The target was UDP-4-amino-4,6-dideoxy-N-acetyl-beta-L-altrosamine N-acetyltransferase from Campylobacter coli.

Target sequence: MIKLKNFTELNSQEIELIFKWRNHPDINQFMKTKYIDFEEHLRFLKKLHQDSSKKYFLVFQDEQIIGVIDFVNITTKSCEFGLYAKPNLKGVGQILMNEIIKYAFENLKVNHFTIYDEDKDFYHICLKQSDCKALPS

Starting nanobody, numbered sequentially along its chain: EVQLVESGGGVVQPGGSLRLSCAASGSIDSIRVMAWYRQAPGKQRELVALIRSSGSTESADSVKGRFTISRVNAKDTVYLQMNSLRPEDTALYYCYMAGIRDGRHGFYWGQGTLVTVSS

Every structure here was modelled, and every statement about binding is a prediction drawn from those models rather than a measurement.

The first trial, R104G in the nanobody's CDR3, was predicted to impair binding severely. The arginine had formed a salt bridge with the target's D70 and a hydrogen bond with its Y56, while lying against V72, E80 and F81. Glycine offers neither the charge nor the reach for this, and the variant had no reliable modelled position on the target. The starting sequence remained the working design.

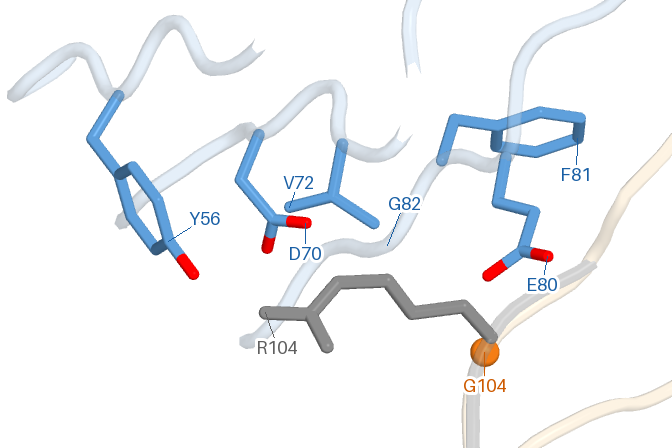
R104G is shown with target Y56, D70, V72, E80 and F81, with the old side chain gray, the new residue orange and the target's residues blue. Only one of the repeated predictions is pictured each time, with dashes for its possible hydrogen bonds; the description keeps to bonds found in a majority of the models.

With R32G+R101Y, in the second trial, predicted affinity fell sharply. In CDR1, R32 had rested against target Y116 and Y123, and in CDR3, R101 had formed a salt bridge with target E80. No convincing complex emerged, and the pair was dropped. Losing that charge pairing may have mattered, but the two swaps could not be judged separately.

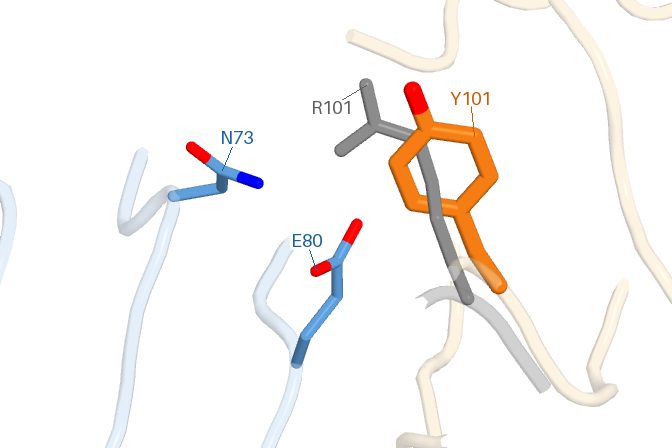
R101Y is shown beside target N73 and E80.

The third trial, R32I, left predicted affinity about where it was. Isoleucine kept the contact with target Y123 and gave up the one with Y116. This suggested that a hydrophobic side chain against Y123 could serve about as well as arginine, and that the positive charge was dispensable here. The working design kept R32.

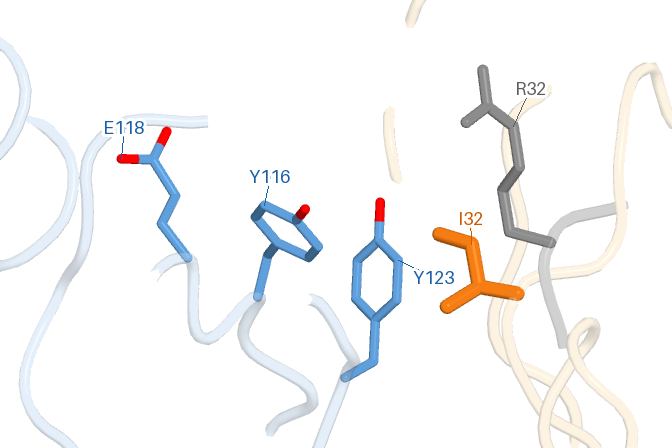
R32I appears with target Y116, E118 and Y123.

In the fourth trial, H105M was predicted to improve binding. Like histidine, methionine at this CDR3 position touched target F81 and shared a backbone hydrogen bond with it, but it also reached target Y123. A flexible, nonpolar chain plausibly fitted better between those aromatic rings. Elsewhere, binder Y37 gained contact with target H112, binder Y96 met target I125, and binder R52 formed a hydrogen bond to the backbone of target Y123. M105 entered the working design.

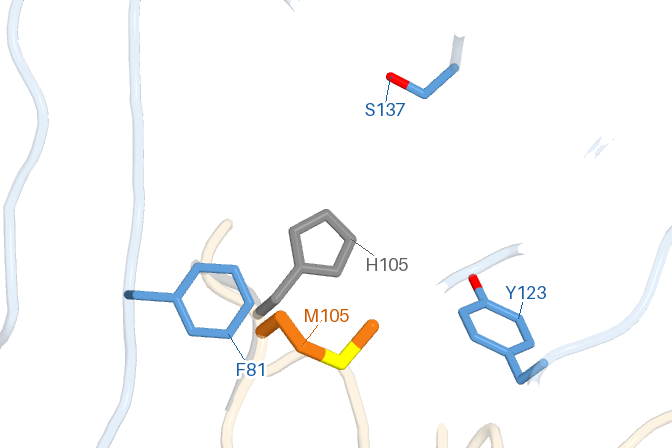
H105M is drawn with target F81, Y123 and S137.

The fifth trial combined A35P+R52L, and the result was expected to be a weaker binder. Proline in CDR1 made fuller contact with target I125, which alanine had only grazed. Leucine in CDR2 stayed against target Y123, but lost arginine's hydrogen bond to that residue's backbone and its contact with F122. Among other shifts, binder R32 left target Y123 for Y116 and E118, and binder Y96 lost its hydrogen bond to target T114. The new contacts apparently did not cover the losses, and neither swap was kept.

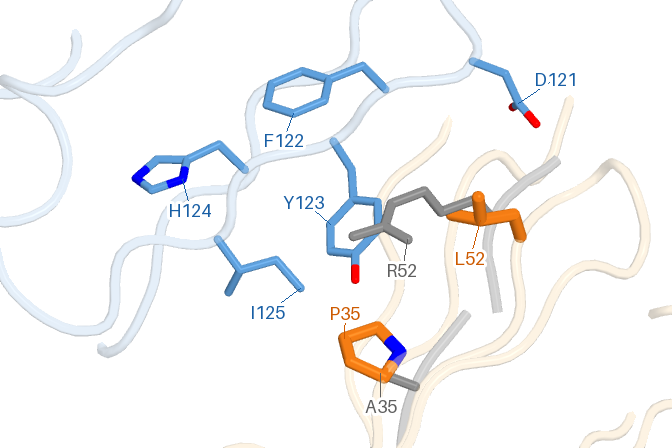
A35P+R52L is shown along the target stretch from D121 to I125.

Predicted affinity fell steeply in the sixth trial, R32Y. Arginine had lain against target Y123, whereas tyrosine formed a hydrogen bond with target Q94 and touched M97 and C132, because the whole nanobody had docked differently. Since isoleucine had been tolerated earlier, the bulky ring may have fitted poorly in the original arrangement. R32 stayed.

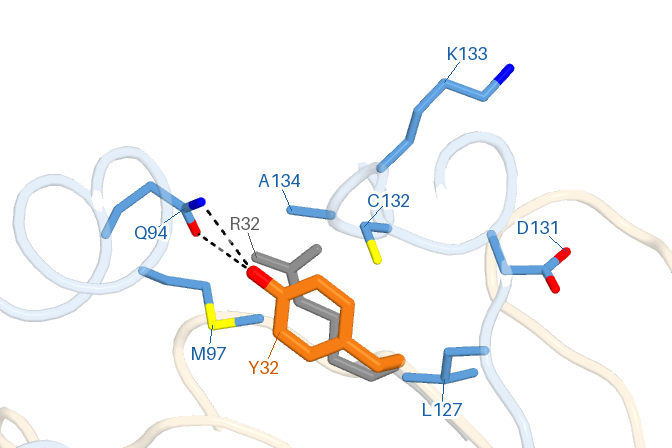
R32Y is shown near target Q94, M97 and C132, with the earlier binder laid onto the variant's pose.

The seventh trial, R52W+R104W, was predicted to impair binding greatly. Binder R52 had held the target at F122 and Y123, and binder R104 had bonded to target Y56 and D70. Tryptophan is broad, rigid and uncharged, so it could not have replaced the salt bridge to D70. The variant could not be placed with any certainty, leaving each swap's share unknown, and both were discarded.

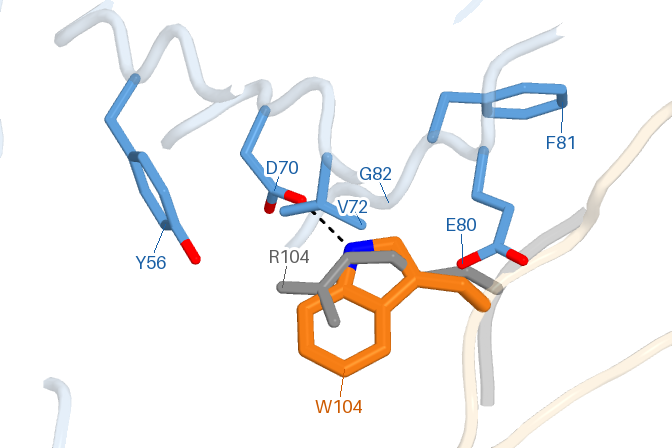
R104W is drawn among target Y56, D70, V72, E80 and F81.

In the eighth trial, R52G alone gave what was expected to be a weaker binder. Glycine made no lasting contact where arginine had touched target F122 and Y123 and bonded to the latter's backbone. Binder Y96 also lost target I125, and binder A98 lost target T114. The arginine thus seemed to help seat the wider interface, and it was retained.

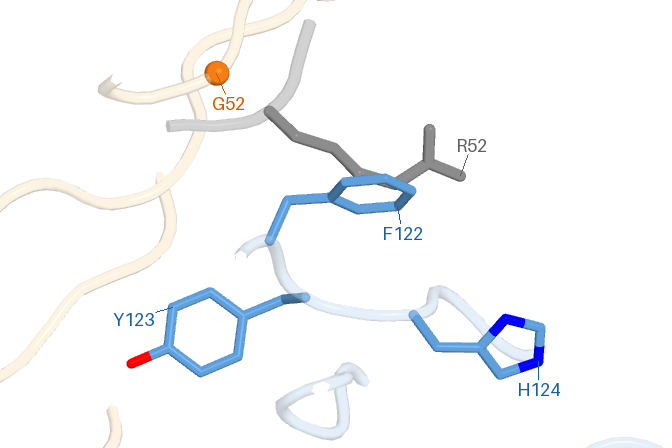
R52G appears beside target F122, Y123 and H124.

The ninth trial was F107G, and predicted affinity rose. This CDR3 phenylalanine had pressed against target F81, F113 and T114, with a backbone hydrogen bond to C79. Glycine gave those up and bonded through its backbone to target H112. Binder Y96 gained contact with H112 too, binder W109 formed a hydrogen bond to it, and binder Y37 moved from it to target L127, although some packing on target S78 and E80 was lost. Removing the ring may have let the loop and nearby framework settle more comfortably. G107 joined M105 in the working design.

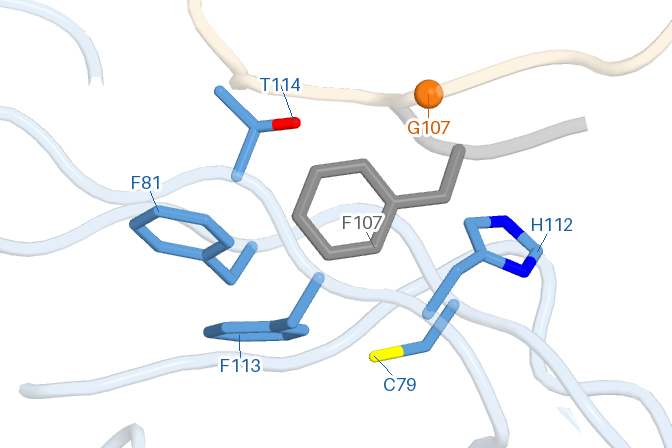
F107G is shown with target C79, F81, H112, F113 and T114.

M105Y, the tenth trial, was predicted to impair binding. By then methionine touched target F81, T114, Y116 and Y123. Tyrosine kept the contacts with F81 and Y116 and added a hydrogen bond to target E118, but lost T114 and Y123, while binder R32 lost a hydrogen bond to Y123. A pliable chain probably filled this space better than a flat ring, even one bringing a new polar contact. Methionine stayed.

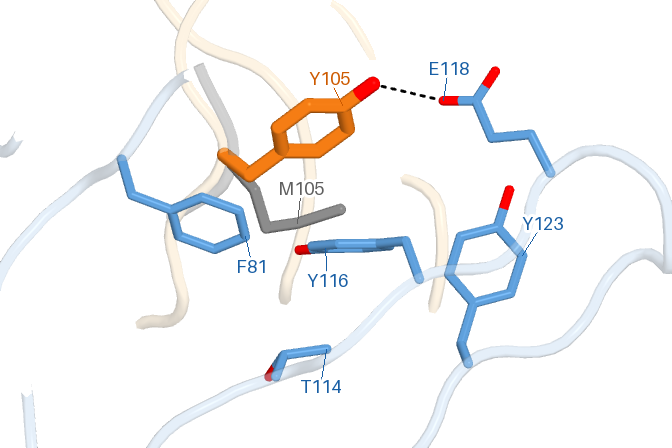
M105Y is drawn with target F81, T114, Y116, E118 and Y123.

The eleventh trial paired Y96N+R101F, and predicted affinity fell a long way. In CDR3, Y96 had lain against target H112 and I125 and formed a hydrogen bond with T114, while R101 had paired with target E80. Asparagine is much shorter than tyrosine, and phenylalanine cannot form a salt bridge, so either swap could have done harm. Modelling produced no dependable complex, and the working design was unchanged.

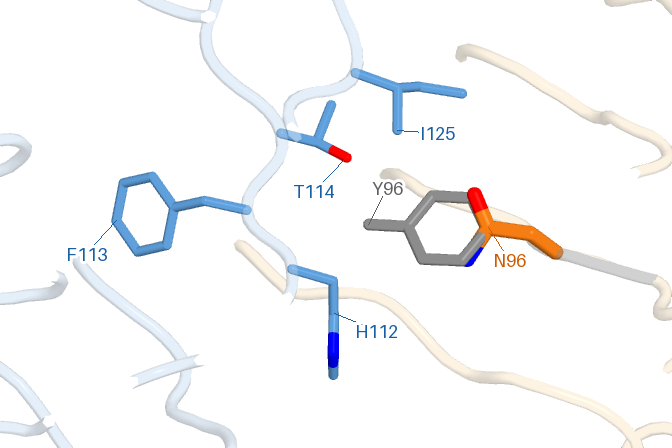
Y96N is shown near target H112, T114 and I125, with the variant laid onto the earlier design's pose.

In the twelfth trial, R52K+G107F was expected to make a weaker binder. Lysine bonded to the target backbone at D121 instead of Y123, and leaned on Y123 instead of F122. The restored phenylalanine regained target C79, F81 and F113, but the backbone bond to H112 disappeared, as did the contact between binder M105 and target Y123. The result agreed with the earlier preference for G107, though lysine's own effect was unresolved. Both swaps were set aside.

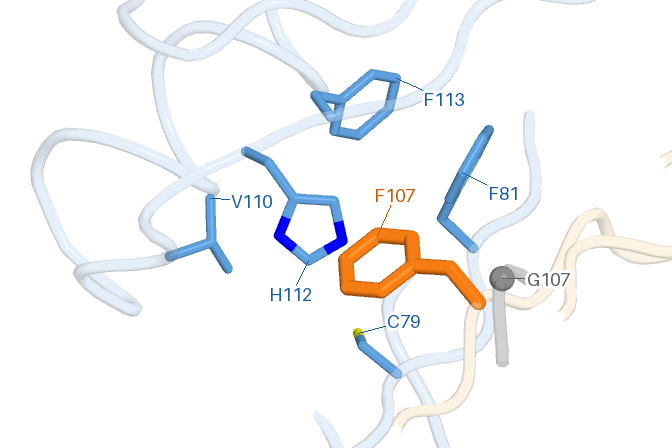
G107F appears with target C79, F81, H112 and F113.

Predicted affinity fell with Y96F, the thirteenth trial. Phenylalanine still touched target I125, but lacked the hydrogen bond to T114 and the contact with H112. Because the two side chains differ only by a hydroxyl, this was a clean comparison, suggesting that the hydroxyl both supplied a useful bond and positioned the ring. The working design kept its tyrosine.

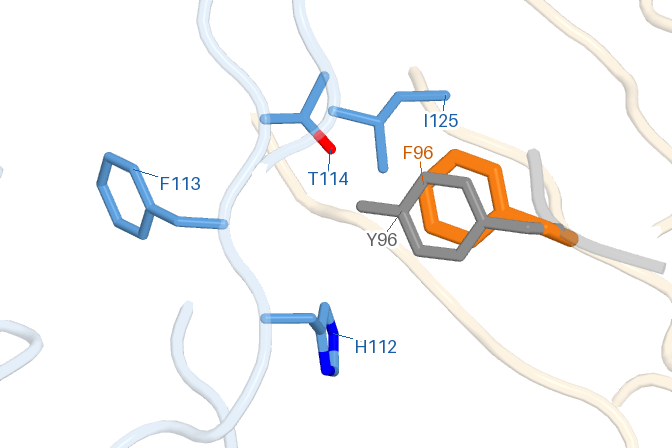
Y96F is shown against target H112, T114 and I125.

The fourteenth trial, V33I in CDR1, was predicted to improve binding. Both residues lay against target Y123 and I125, so the contacts alone did not explain the gain. Isoleucine's extra carbon may simply have filled this hydrophobic patch more snugly. I33 was carried forward with M105 and G107.

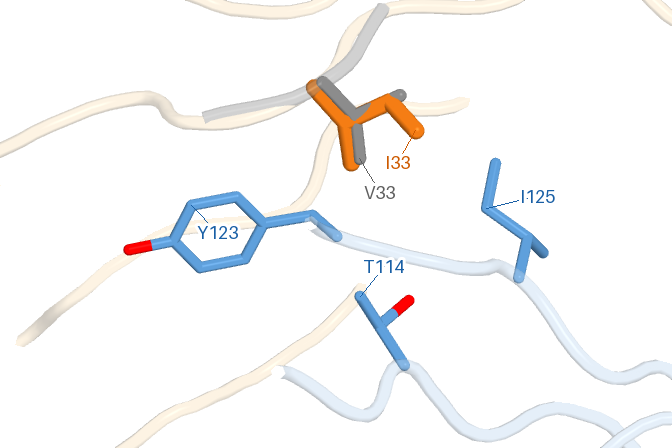
V33I is drawn beside target T114, Y123 and I125.

G106A, in the fifteenth trial, was expected to give a much weaker binder. This CDR3 glycine had only brushed target C79 and E80. Alanine pressed on E80, and binder R45 gained contact with target L127, but the flanking residues lost hydrogen bonds: binder G107 to target H112, and binder Y108 to target E80. Even a methyl group may have crowded the loop or disfavored a backbone shape open to glycine. G106 was kept.

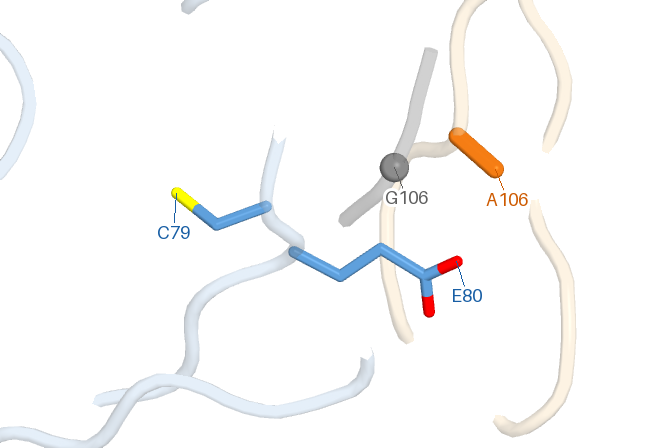
G106A appears next to target C79 and E80.

For I100W+Y108F, the sixteenth trial, predicted affinity rose. Within CDR3, I100 had made no consistent contact, whereas tryptophan lay against target Y116 and Y123 and formed a hydrogen bond with Y123. Binder R32 lost its own hydrogen bond to that tyrosine. Binder F108 gave up the bond to target E80 and only skimmed E80 and H112. The new aromatic packing looked the likelier source of the gain, but neither swap was tried alone. Both entered the working design.

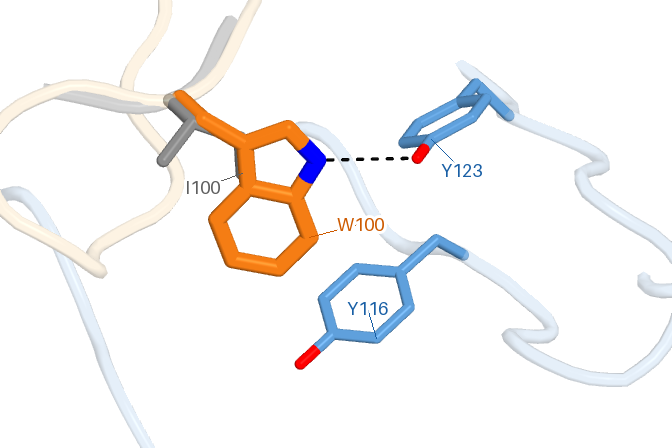
I100W is shown with target Y116 and Y123.

The seventeenth trial, G106D, was predicted to impair binding heavily. Where glycine had sat lightly beside target C79 and E80, aspartate would have brought both bulk and a negative charge close to an acidic residue. No trustworthy arrangement was found. Since neutral alanine had also been costly, limited room or backbone geometry was the simpler explanation, with repulsion perhaps adding to it. Glycine again remained.

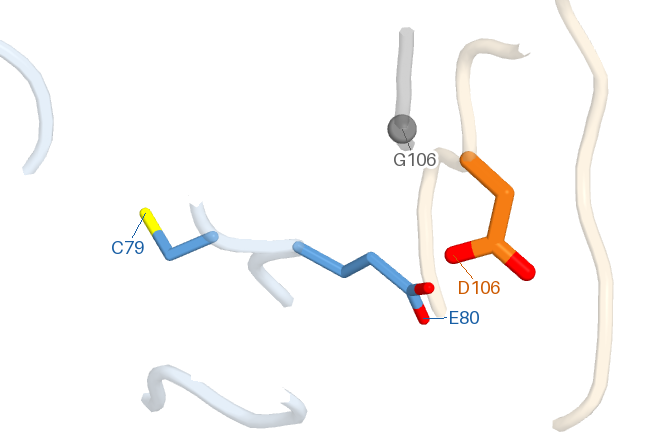
G106D is drawn beside target C79 and E80.

In the eighteenth trial, G103V+M105K, predicted affinity fell drastically. In CDR3, G103 had made only glancing contact with target F30, while M105 had nestled among target F81, T114, Y116 and Y123. Valine might have strained the loop, and lysine would have put a charge into largely aromatic surroundings. The model settled on no credible complex, the two effects could not be separated, and neither swap was adopted.

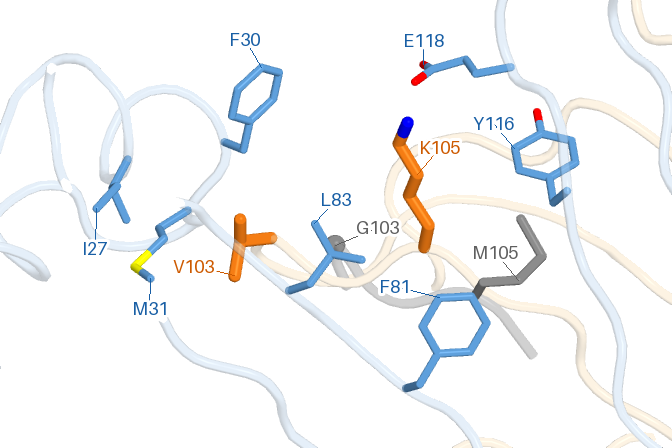
G103V+M105K is shown with target residues including F30, F81, Y116 and E118.

The best design overall was the one from the sixteenth trial, carrying V33I+I100W+H105M+F107G+Y108F. It was expected to be a much stronger binder than the starting nanobody, and its interface was modelled with confidence.

Final sequence: EVQLVESGGGVVQPGGSLRLSCAASGSIDSIRIMAWYRQAPGKQRELVALIRSSGSTESADSVKGRFTISRVNAKDTVYLQMNSLRPEDTALYYCYMAGWRDGRMGGFWGQGTLVTVSS

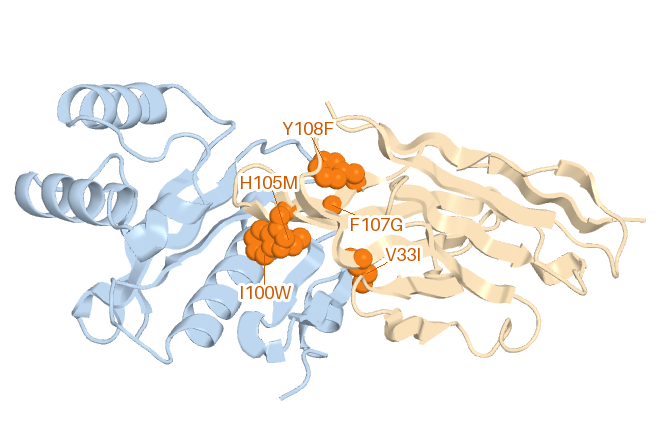
The whole final complex is shown with the target pale blue, the binder pale orange and the side chains that differ from the start as orange spheres.

Taken together, the predictions favored a binder that met the target's acidic residues with positive charge. The clearest case was binder R104, against target D70 and Y56. Binder R101 paired with target E80, though it was never changed alone. The models also preferred two other hydrogen-bonding side chains: binder Y96, with its hydroxyl on target T114, and binder R52, reaching the backbone of target Y123.

Across the target's F81, Y116, Y123 and I125, the predictions favored well-fitted hydrophobic groups: flexible methionine at binder position 105, isoleucine at 33 and probably tryptophan at 100, which arrived together with F108. Binder position 32 accepted arginine or isoleucine. Where CDR3 passed target C79, E80 and H112, glycine was preferred at both 106 and 107. The binder changes to avoid, by these predictions, were removing R104 or R52, losing the hydroxyl at 96, placing tyrosine at 32 or 105, and adding even a small side chain at 106.